Supplementary note: stepwise edits to a nanobody against a bacterial nucleotidyl transferase domain protein

An arginine in a surface loop of the target stands out at this site: its positive charge offers a partner for an acidic side chain. Around it lie more basic residues and a greasy patch containing a phenylalanine, a proline and a methionine. The target is a polymerase nucleotidyl transferase domain-containing protein from Bacteria, and the binder is a nanobody. The structures and effects described here were computed, not measured; they are likely, but remain unverified.

Target sequence: MKSILKKTLKEVVAKITKHLNPEKIILFGSYAYGKPGEDSDLDLFIVMESDERASKRRIKVSRLFWDRQMPMDFVVKTPSEVSERLAMGDPFVKKIIEKGKILYERKIN
Starting nanobody sequence: QVQLVESGGGLVQAGGSLRLSCAASGSIGFILSMGWYRQAPGKQRELVAAITFDGSIEYADSVKGRFTLSRDNAKNTVYLQMNSLKPEDTAVYYCNVDMLDDYWGQGTQVTVSS

The predicted pose of the binder on its target:
Amino acid sequence: MKSILKKTLKEVVAKITKHLNPEKIILFGSYAYGKPGEDSDLDLFIVMESDERASKRRIKVSRLFWDRQMPMDFVVKTPSEVSERLAMGDPFVKKIIEKGKILYERKIN
Amino acid sequence: QVQLVESGGGLVQAGGSLRLSCAASGSIGFILSMGWYRQAPGKQRELVAAITFDGSIEYADSVKGRFTLSRDNAKNTVYLQMNSLKPEDTAVYYCNVDMLDDYWGQGTQVTVSS
Repeated sequence: MKSILKKTLKEVVAKITKHLNPEKIILFGSYAYGKPGEDSDLDLFIVMESDERASKRRIKVSRLFWDRQMPMDFVVKTPSEVSERLAMGDPFVKKIIEKGKILYERKIN
Repeated sequence: QVQLVESGGGLVQAGGSLRLSCAASGSIGFILSMGWYRQAPGKQRELVAAITFDGSIEYADSVKGRFTLSRDNAKNTVYLQMNSLKPEDTAVYYCNVDMLDDYWGQGTQVTVSS
């Protein structure tokens, strides 16, 4: 489980960071804090600047992995959207930030 | 596209009850969360209650024990039963459905007089 998943996650992070400019990539859902089954998706939360709607951001990320066998879901929010949702107390974003597994985080310095 | 239909707000005296309803219709995809937020004048919009895709329900501390969120999955509808209302519950209450895109209702005023 861990070694194959680790390799897959490293490849996913590398491809996203190579083609896009994420600030943060976080694993959430069953692979992060649940019990993944055979049908479980890799759920990835990506924080990056964008002037597009969230649905178009998701499509852009998904196209990087169109030939992958493993099912993946992407949620893409801007840093300001994350800040706003956290300030409002959104439990979806809050759980991801608190219990999700950080796969990538751009360094400030 | 998604349409949100809200109902149930109004004016009520302290100690009273209201029931809010929000139905989502249209191209309903995978719902990340669905619930209610509120905004009082001069305040930031804040969570009241929401159900997330894993079935868990979260309440703001200020409403726990007084408000109950429930969902009818067949109708993509959430209900907020608000009991023991207080003047500090006065706000515009907004339905929120977070999917591929984020959808907000138009807001409904809840006014609790002393």

Numbering runs sequentially along each chain and does not follow an antibody scheme. The arginine is target R53. In the starting model, binder D101 in CDR3 formed a salt bridge with it and hydrogen-bonded to S55 and to the backbone of A54 and S55. Binder D98 and D102 paired with target K77 and R85, N96 hydrogen-bonded to R85, and D54 in CDR2 paired with K95. Binder L32, A50, T52 and F53 lined the greasy patch around target P91 and F92, while framework residues Y37, R45, L47 and W104 lay against M88. Each step below was compared with the parent sequence, meaning the best design so far.

Step 1 made the edit L32I in CDR1. Predicted binding was unchanged, and the parent sequence was kept. L32 had rested on target V75 and F92; I32 kept only F92, and binder T52 lost its contact with P91. Isoleucine is as greasy as leucine, which may be why little changed.

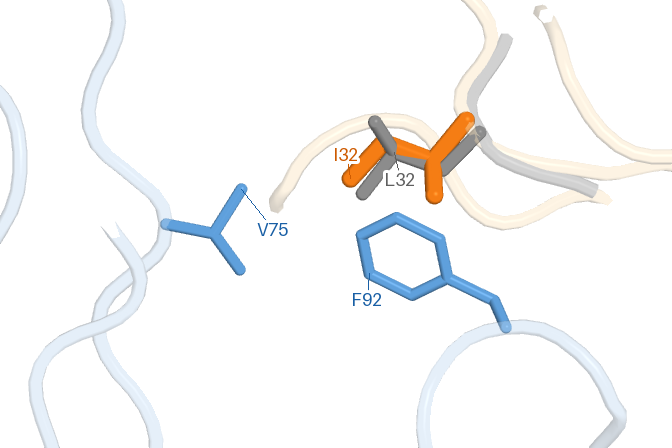
L32I with target residues V75 and F92; the old side chain is gray, the new one orange and the target's residues blue. The close-ups each come from a single predicted structure, whose polar contacts are dashed; a bond that most other predictions lack is treated as absent in the text.

Step 2 combined T52E in CDR2 with D101G in CDR3. The pair was predicted to be severely damaging and was not carried forward. T52 had touched P91 and F92, and D101 had held R53, A54 and S55. The model gave no trustworthy placement for the variant. Glycine has no side chain to replace the aspartate's contacts, but the step could not separate the two edits.

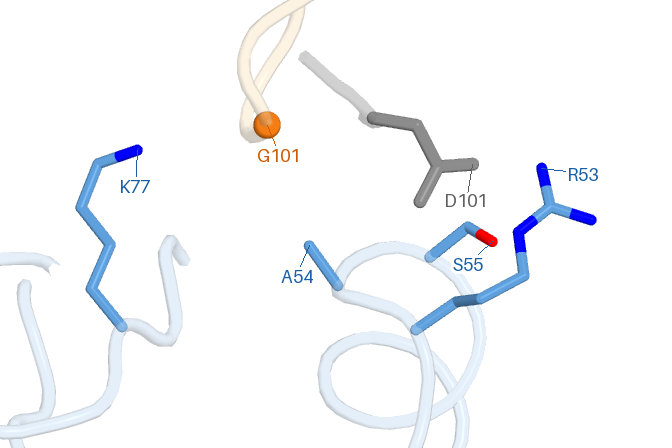
D101G, laid onto the earlier design's pose, near target residues R53, A54 and S55.

Step 3 tested N96H in CDR3. Predicted binding was strongly reduced, so the parent sequence stood. N96 had made a hydrogen bond to target R85, and with histidine no reliable pose was found. The bulkier ring may not fit where the asparagine sat.

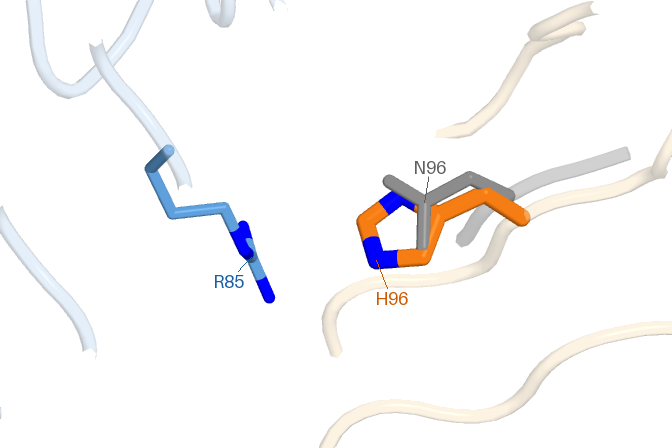
N96H with target residue R85.

Step 4 joined D101Y + Y103W, both in CDR3. Together they were predicted to be highly damaging, and neither was kept. Tyrosine has no negative charge to offer R53, a probable handicap at position 101. Y103 had made only slight contact with R53. The modelled pose was too uncertain to compare contacts, and the effects of the two edits remained entangled.

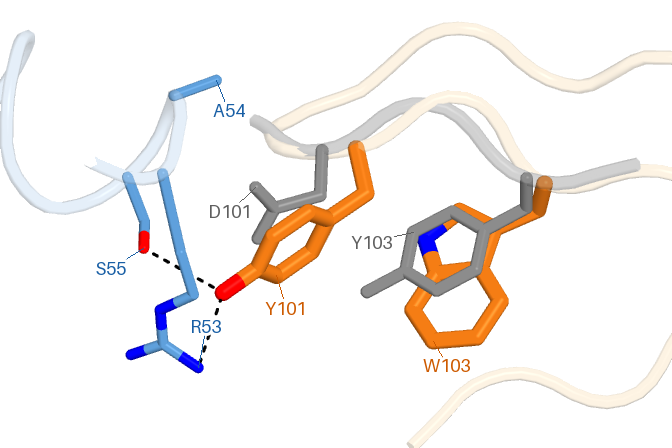
D101Y and Y103W with target residues R53, A54 and S55.

Step 5 placed a large aromatic in CDR2 with A50W. A large loss of predicted binding followed, and the edit was dropped. A50 had sat against target P91. The variant had no dependable pose, and the likeliest reason is size: tryptophan is far larger than alanine.

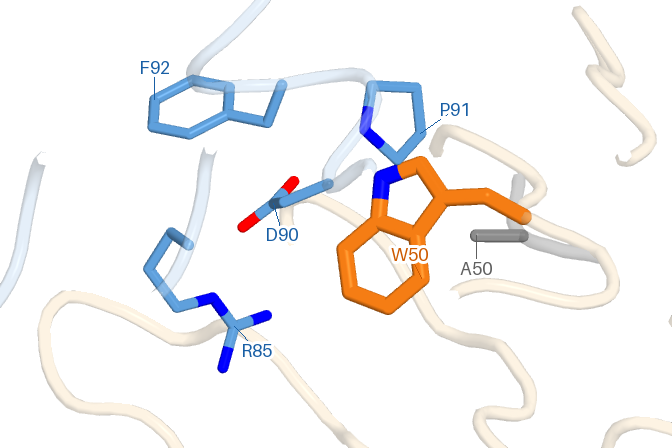
A50W, laid onto the earlier design's pose, near target residues R85, D90, P91 and F92.

Step 6 paired S33T in CDR1 with Y103W in CDR3. The combination was predicted to be tolerated, with no gain, and the parent sequence stayed in place. S33 had only grazed D90 and F92, whereas T33 rested on F92. W103 had no lasting contact with the target. Since Y103W was accepted here, D101Y was the likelier source of the loss in step 4.

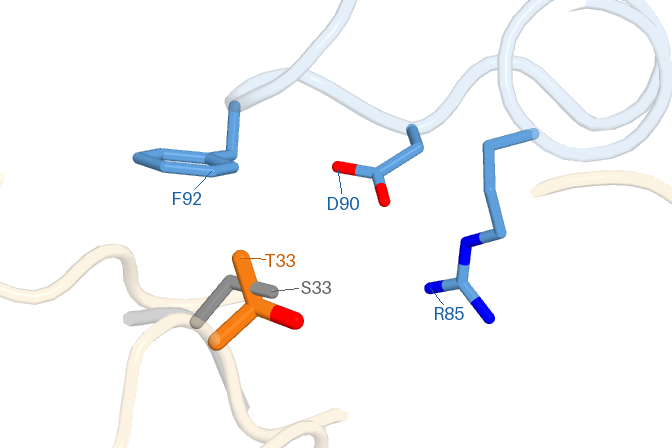
S33T with target residues R85, D90 and F92.

Step 7 returned to CDR2 with T52W. Predicted binding was reduced, and the edit was not adopted. T52 had touched P91 and F92; W52 instead lay against target K2, in a different overall pose. The bulk of tryptophan may have prevented the original arrangement.

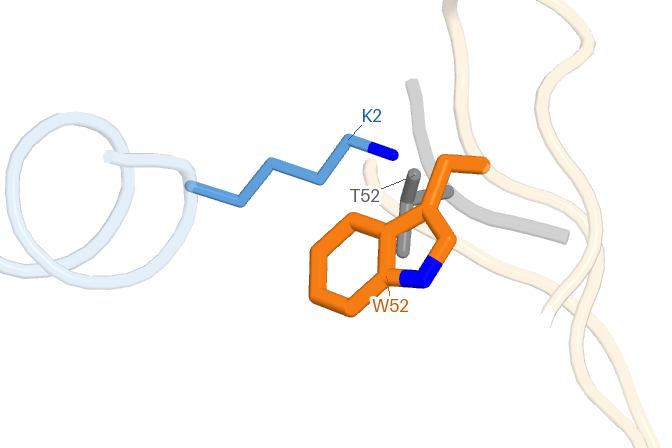
T52W with target residue K2, the old binder being laid onto the new pose.

Step 8 lengthened the acidic side chain in CDR3 with D101E. It left predicted binding unchanged and did not replace the parent sequence. E101 kept the salt bridge with R53 and the hydrogen bonds to S55 and to the backbone of A54 and S55. Glutamate carries the same negative charge, which probably explains the tolerance.

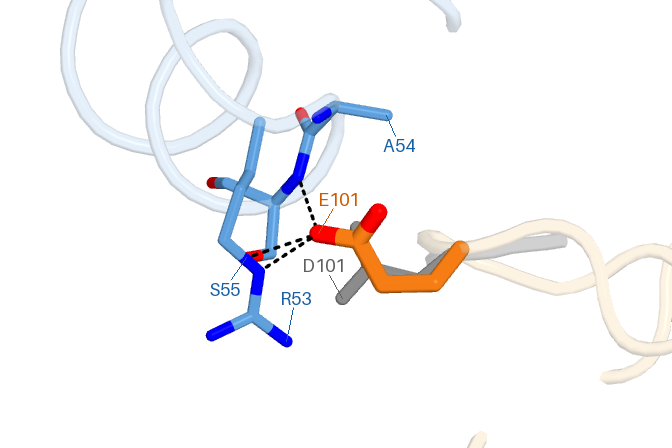
D101E with target residues R53, A54 and S55.

Step 9 tried A50F in CDR2. This was predicted to be severely damaging, and A50 was retained. The alanine's contact with P91 could not be compared with a new one, because the variant lacked a credible pose. As with tryptophan, excess size is the simplest inference.

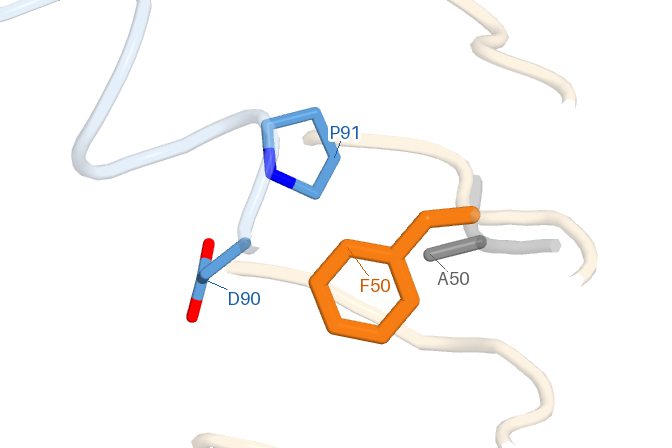
A50F with target residues D90 and P91.

Step 10 made D101T in CDR3. Predicted binding fell sharply, and the edit was rejected. Threonine is polar but uncharged, so it could not form the salt bridge that D101 had made with R53. No confident arrangement emerged for the variant, but this edit stood alone, which strengthens the case for an acid here.

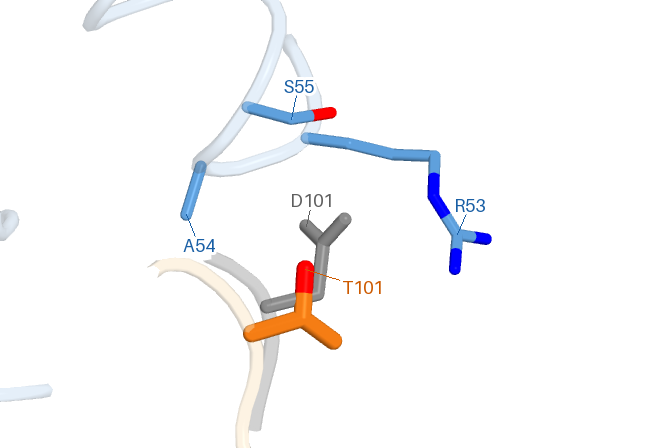
D101T with target residues R53, A54 and S55.

Step 11 came back to CDR1 with L32S. Predicted binding was improved, and S32 entered the parent sequence. L32 had touched V75 and F92, while S32 touched only F92. The contacts do not explain the gain: L32I had also lost V75 without any benefit.

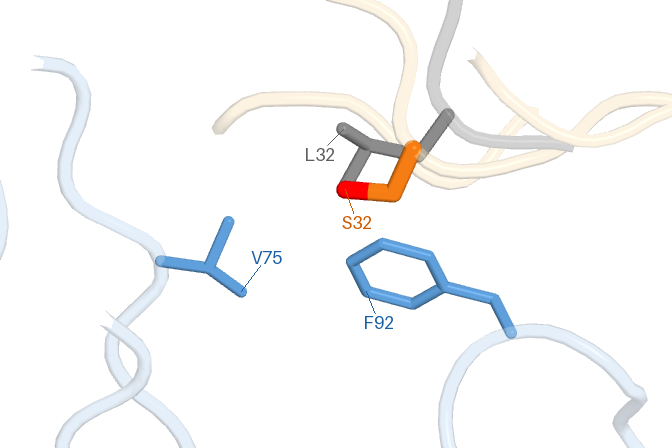
L32S with target residues V75 and F92.

Step 12 made T52I in CDR2. The edit was predicted to be advantageous and was carried forward. I52 kept the contacts with P91 and F92 and added one with K95, while binder F30 gained contact with target F28. Isoleucine is greasier than threonine, which plausibly suits the P91 and F92 surface.

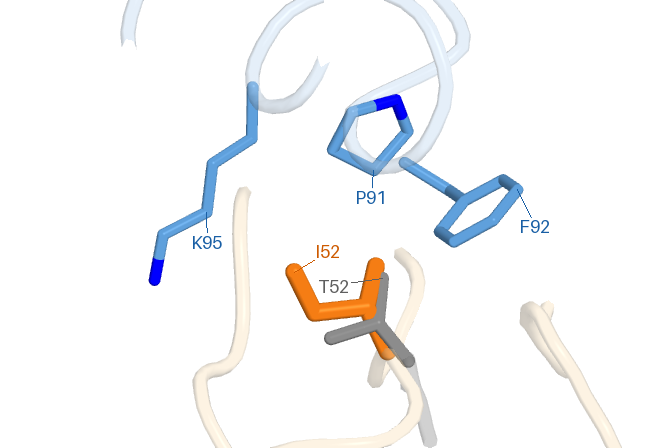
T52I with target residues P91, F92 and K95.

Step 13 combined I52T, a reversal of the previous edit, with N96E in CDR3. Predicted binding was greatly reduced, and the parent sequence kept I52 and N96. No pose was reliable enough to show new contacts. T52 had been workable in earlier parents, so N96E probably contributed much of the loss, though it was not tested alone.

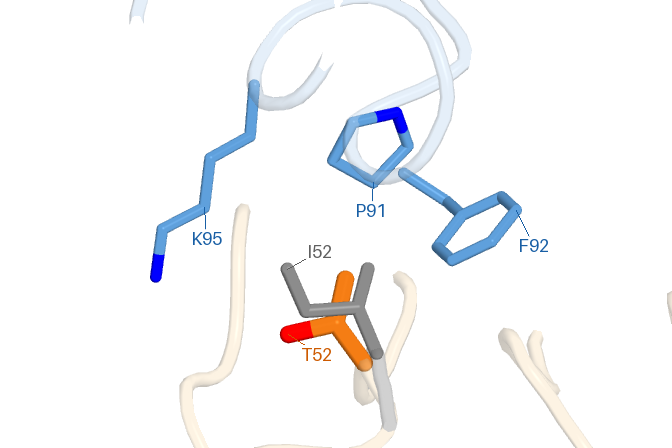
I52T with target residues P91, F92 and K95.

Step 14 joined D54Q in CDR2 to N96G in CDR3. The pair was predicted to be very damaging and was discarded. D54 had formed a salt bridge with K95; uncharged Q54 could not, and only brushed S30. G96 lost the hydrogen bond to R85, and binder Y37 lost its own bond to the same arginine. The separate costs are unknown.

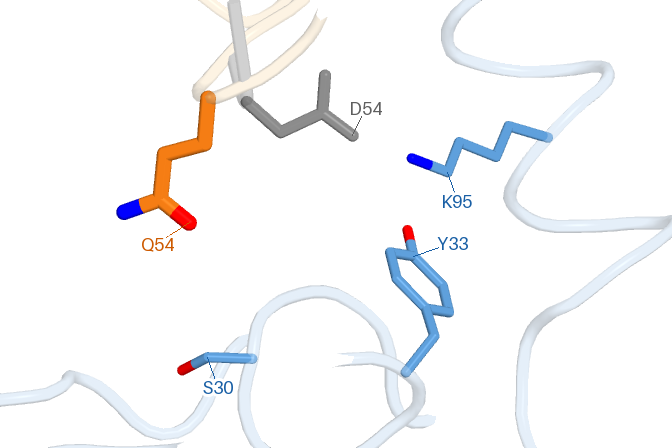
D54Q with target residues S30, Y33 and K95.

Step 15 brought together F53Y in CDR2 and L100A in CDR3. Predicted binding was improved, and both edits joined the parent sequence. Y53 kept F28, G29 and F92 but lost Y33. L100 had touched S55 and R58 and shared a backbone hydrogen bond with S55; A100 retained only packing against S55. These contacts do not account for the gain, and neither edit can be credited separately.

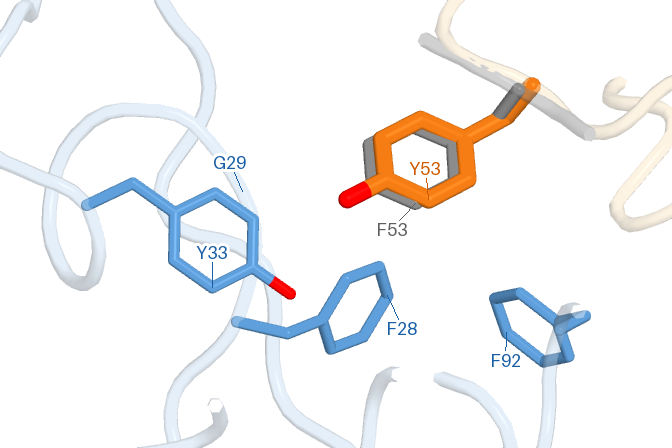
F53Y with target residues F28, G29, Y33 and F92.

Step 16 removed a small side chain from CDR1 with S33G. Predicted binding was unchanged, and S33 was kept. The serine had made only marginal contact with R85, D90 and F92, and the glycine made none that lasted. With so little contact at stake, a neutral result is unsurprising.

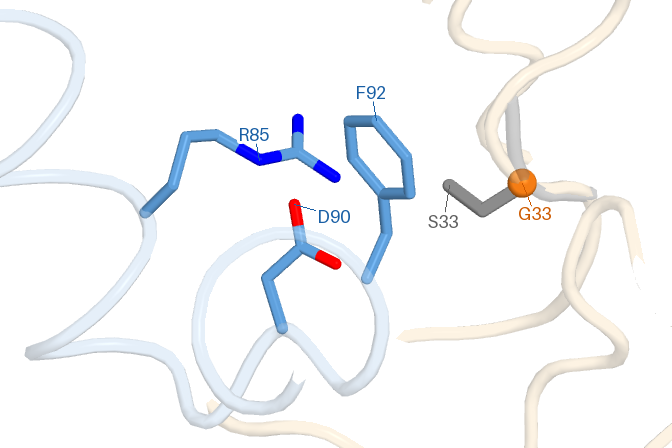
S33G with target residues R85, D90 and F92.

Step 17 put a longer, flexible side chain in CDR2 with A50M. It was predicted to be damaging, and the parent sequence was retained. M50 still touched P91, but binder Y37 lost its hydrogen bond to R85. The larger side chain may have disturbed the neighboring fit.

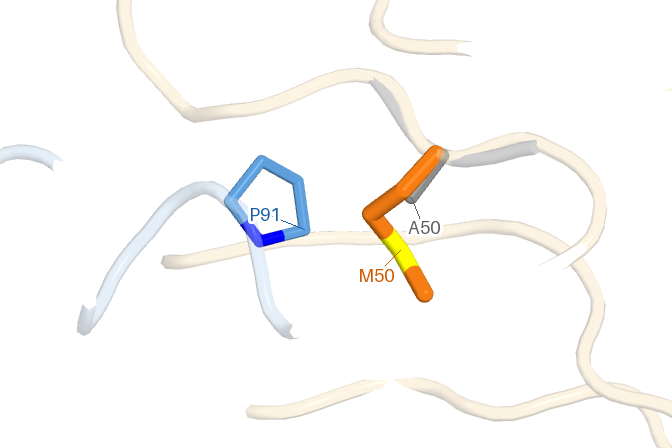
A50M with target residue P91.

Step 18 tested E58W in CDR2. The edit was predicted to be tolerated but brought no advantage, so E58 remained. E58 had touched P91 and formed a salt bridge with K94. W58 kept the P91 contact and lost the charge pair; its broad aromatic surface may have compensated.

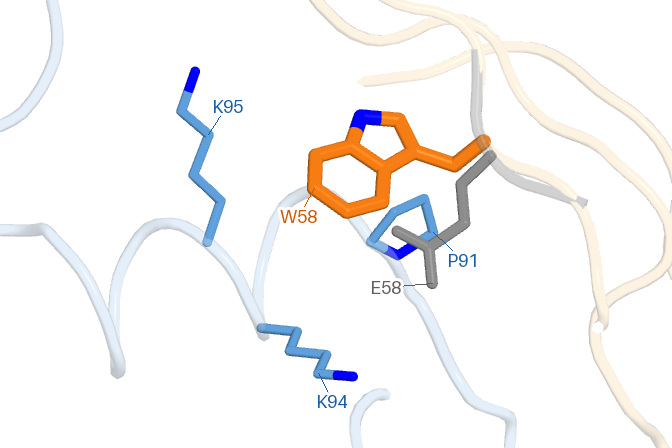
E58W with target residues P91, K94 and K95.

Step 19 combined N96F + D98F in CDR3. Predicted binding was reduced, and neither edit was adopted. F96 lost the hydrogen bond to R85, and F98 exchanged the salt bridge with K77 for packing on R85 and D90. Binder Y37, R45 and L47 also lost contacts with R85 or M88. Two greasy rings were probably poor substitutes for polar and charged groups, but their effects were not separated.

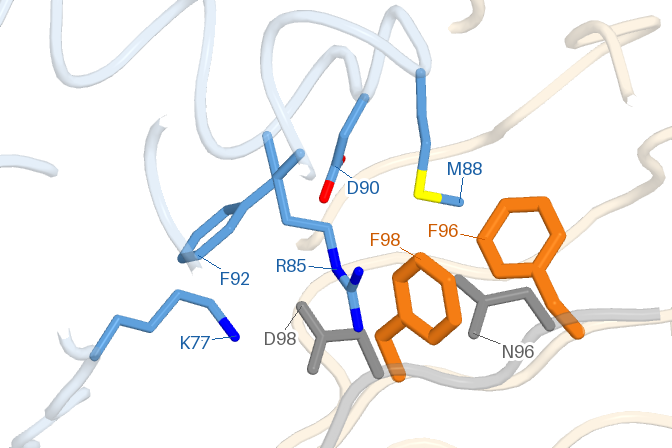
D98F and N96F with target residues K77, R85, M88, D90 and F92.

The best design overall was the parent sequence from step 15, carrying L32S, T52I, F53Y and L100A. Its predicted binding was much improved over the starting nanobody, and its modelled interface was confident.

Final nanobody sequence: QVQLVESGGGLVQAGGSLRLSCAASGSIGFISSMGWYRQAPGKQRELVAAIIYDGSIEYADSVKGRFTLSRDNAKNTVYLQMNSLKPEDTAVYYCNVDMADDYWGQGTQVTVSS

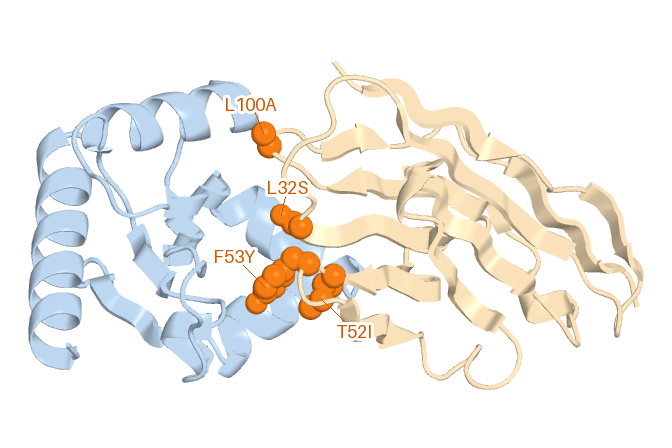
The whole final complex, with the target pale blue, the binder pale orange and the side chains that differ from the start shown as orange spheres.

The predictions favored a binder that meets this target's basic residues with acids and its greasy patch with side chains of suitable size. Position 101 carried the clearest demand: aspartate or glutamate served for R53 and S55, threonine failed alone, and glycine and tyrosine failed in pairs. Position 96 favored asparagine facing R85. Histidine failed alone, while glutamate, glycine and phenylalanine were tested only alongside other edits.

Position 50 favored small alanine against P91; methionine was worse, and phenylalanine and tryptophan much worse. Position 52 favored isoleucine over threonine, while tryptophan was harmful. Serine was preferred at 32, for reasons the contacts leave open. Tyrosine at 53 and alanine at 100 helped as a pair. Positions 33 and 58 accepted the changes tried, so they seem less critical. D54 and D98 formed salt bridges with K95 and K77, but were altered only together with N96, so their own importance is unresolved. The framework contacts with M88 and the D102 pairing with R85 persisted in the final model and were never edited directly. What the predictions advise against is removing the acid at 101, enlarging position 50, or replacing N96.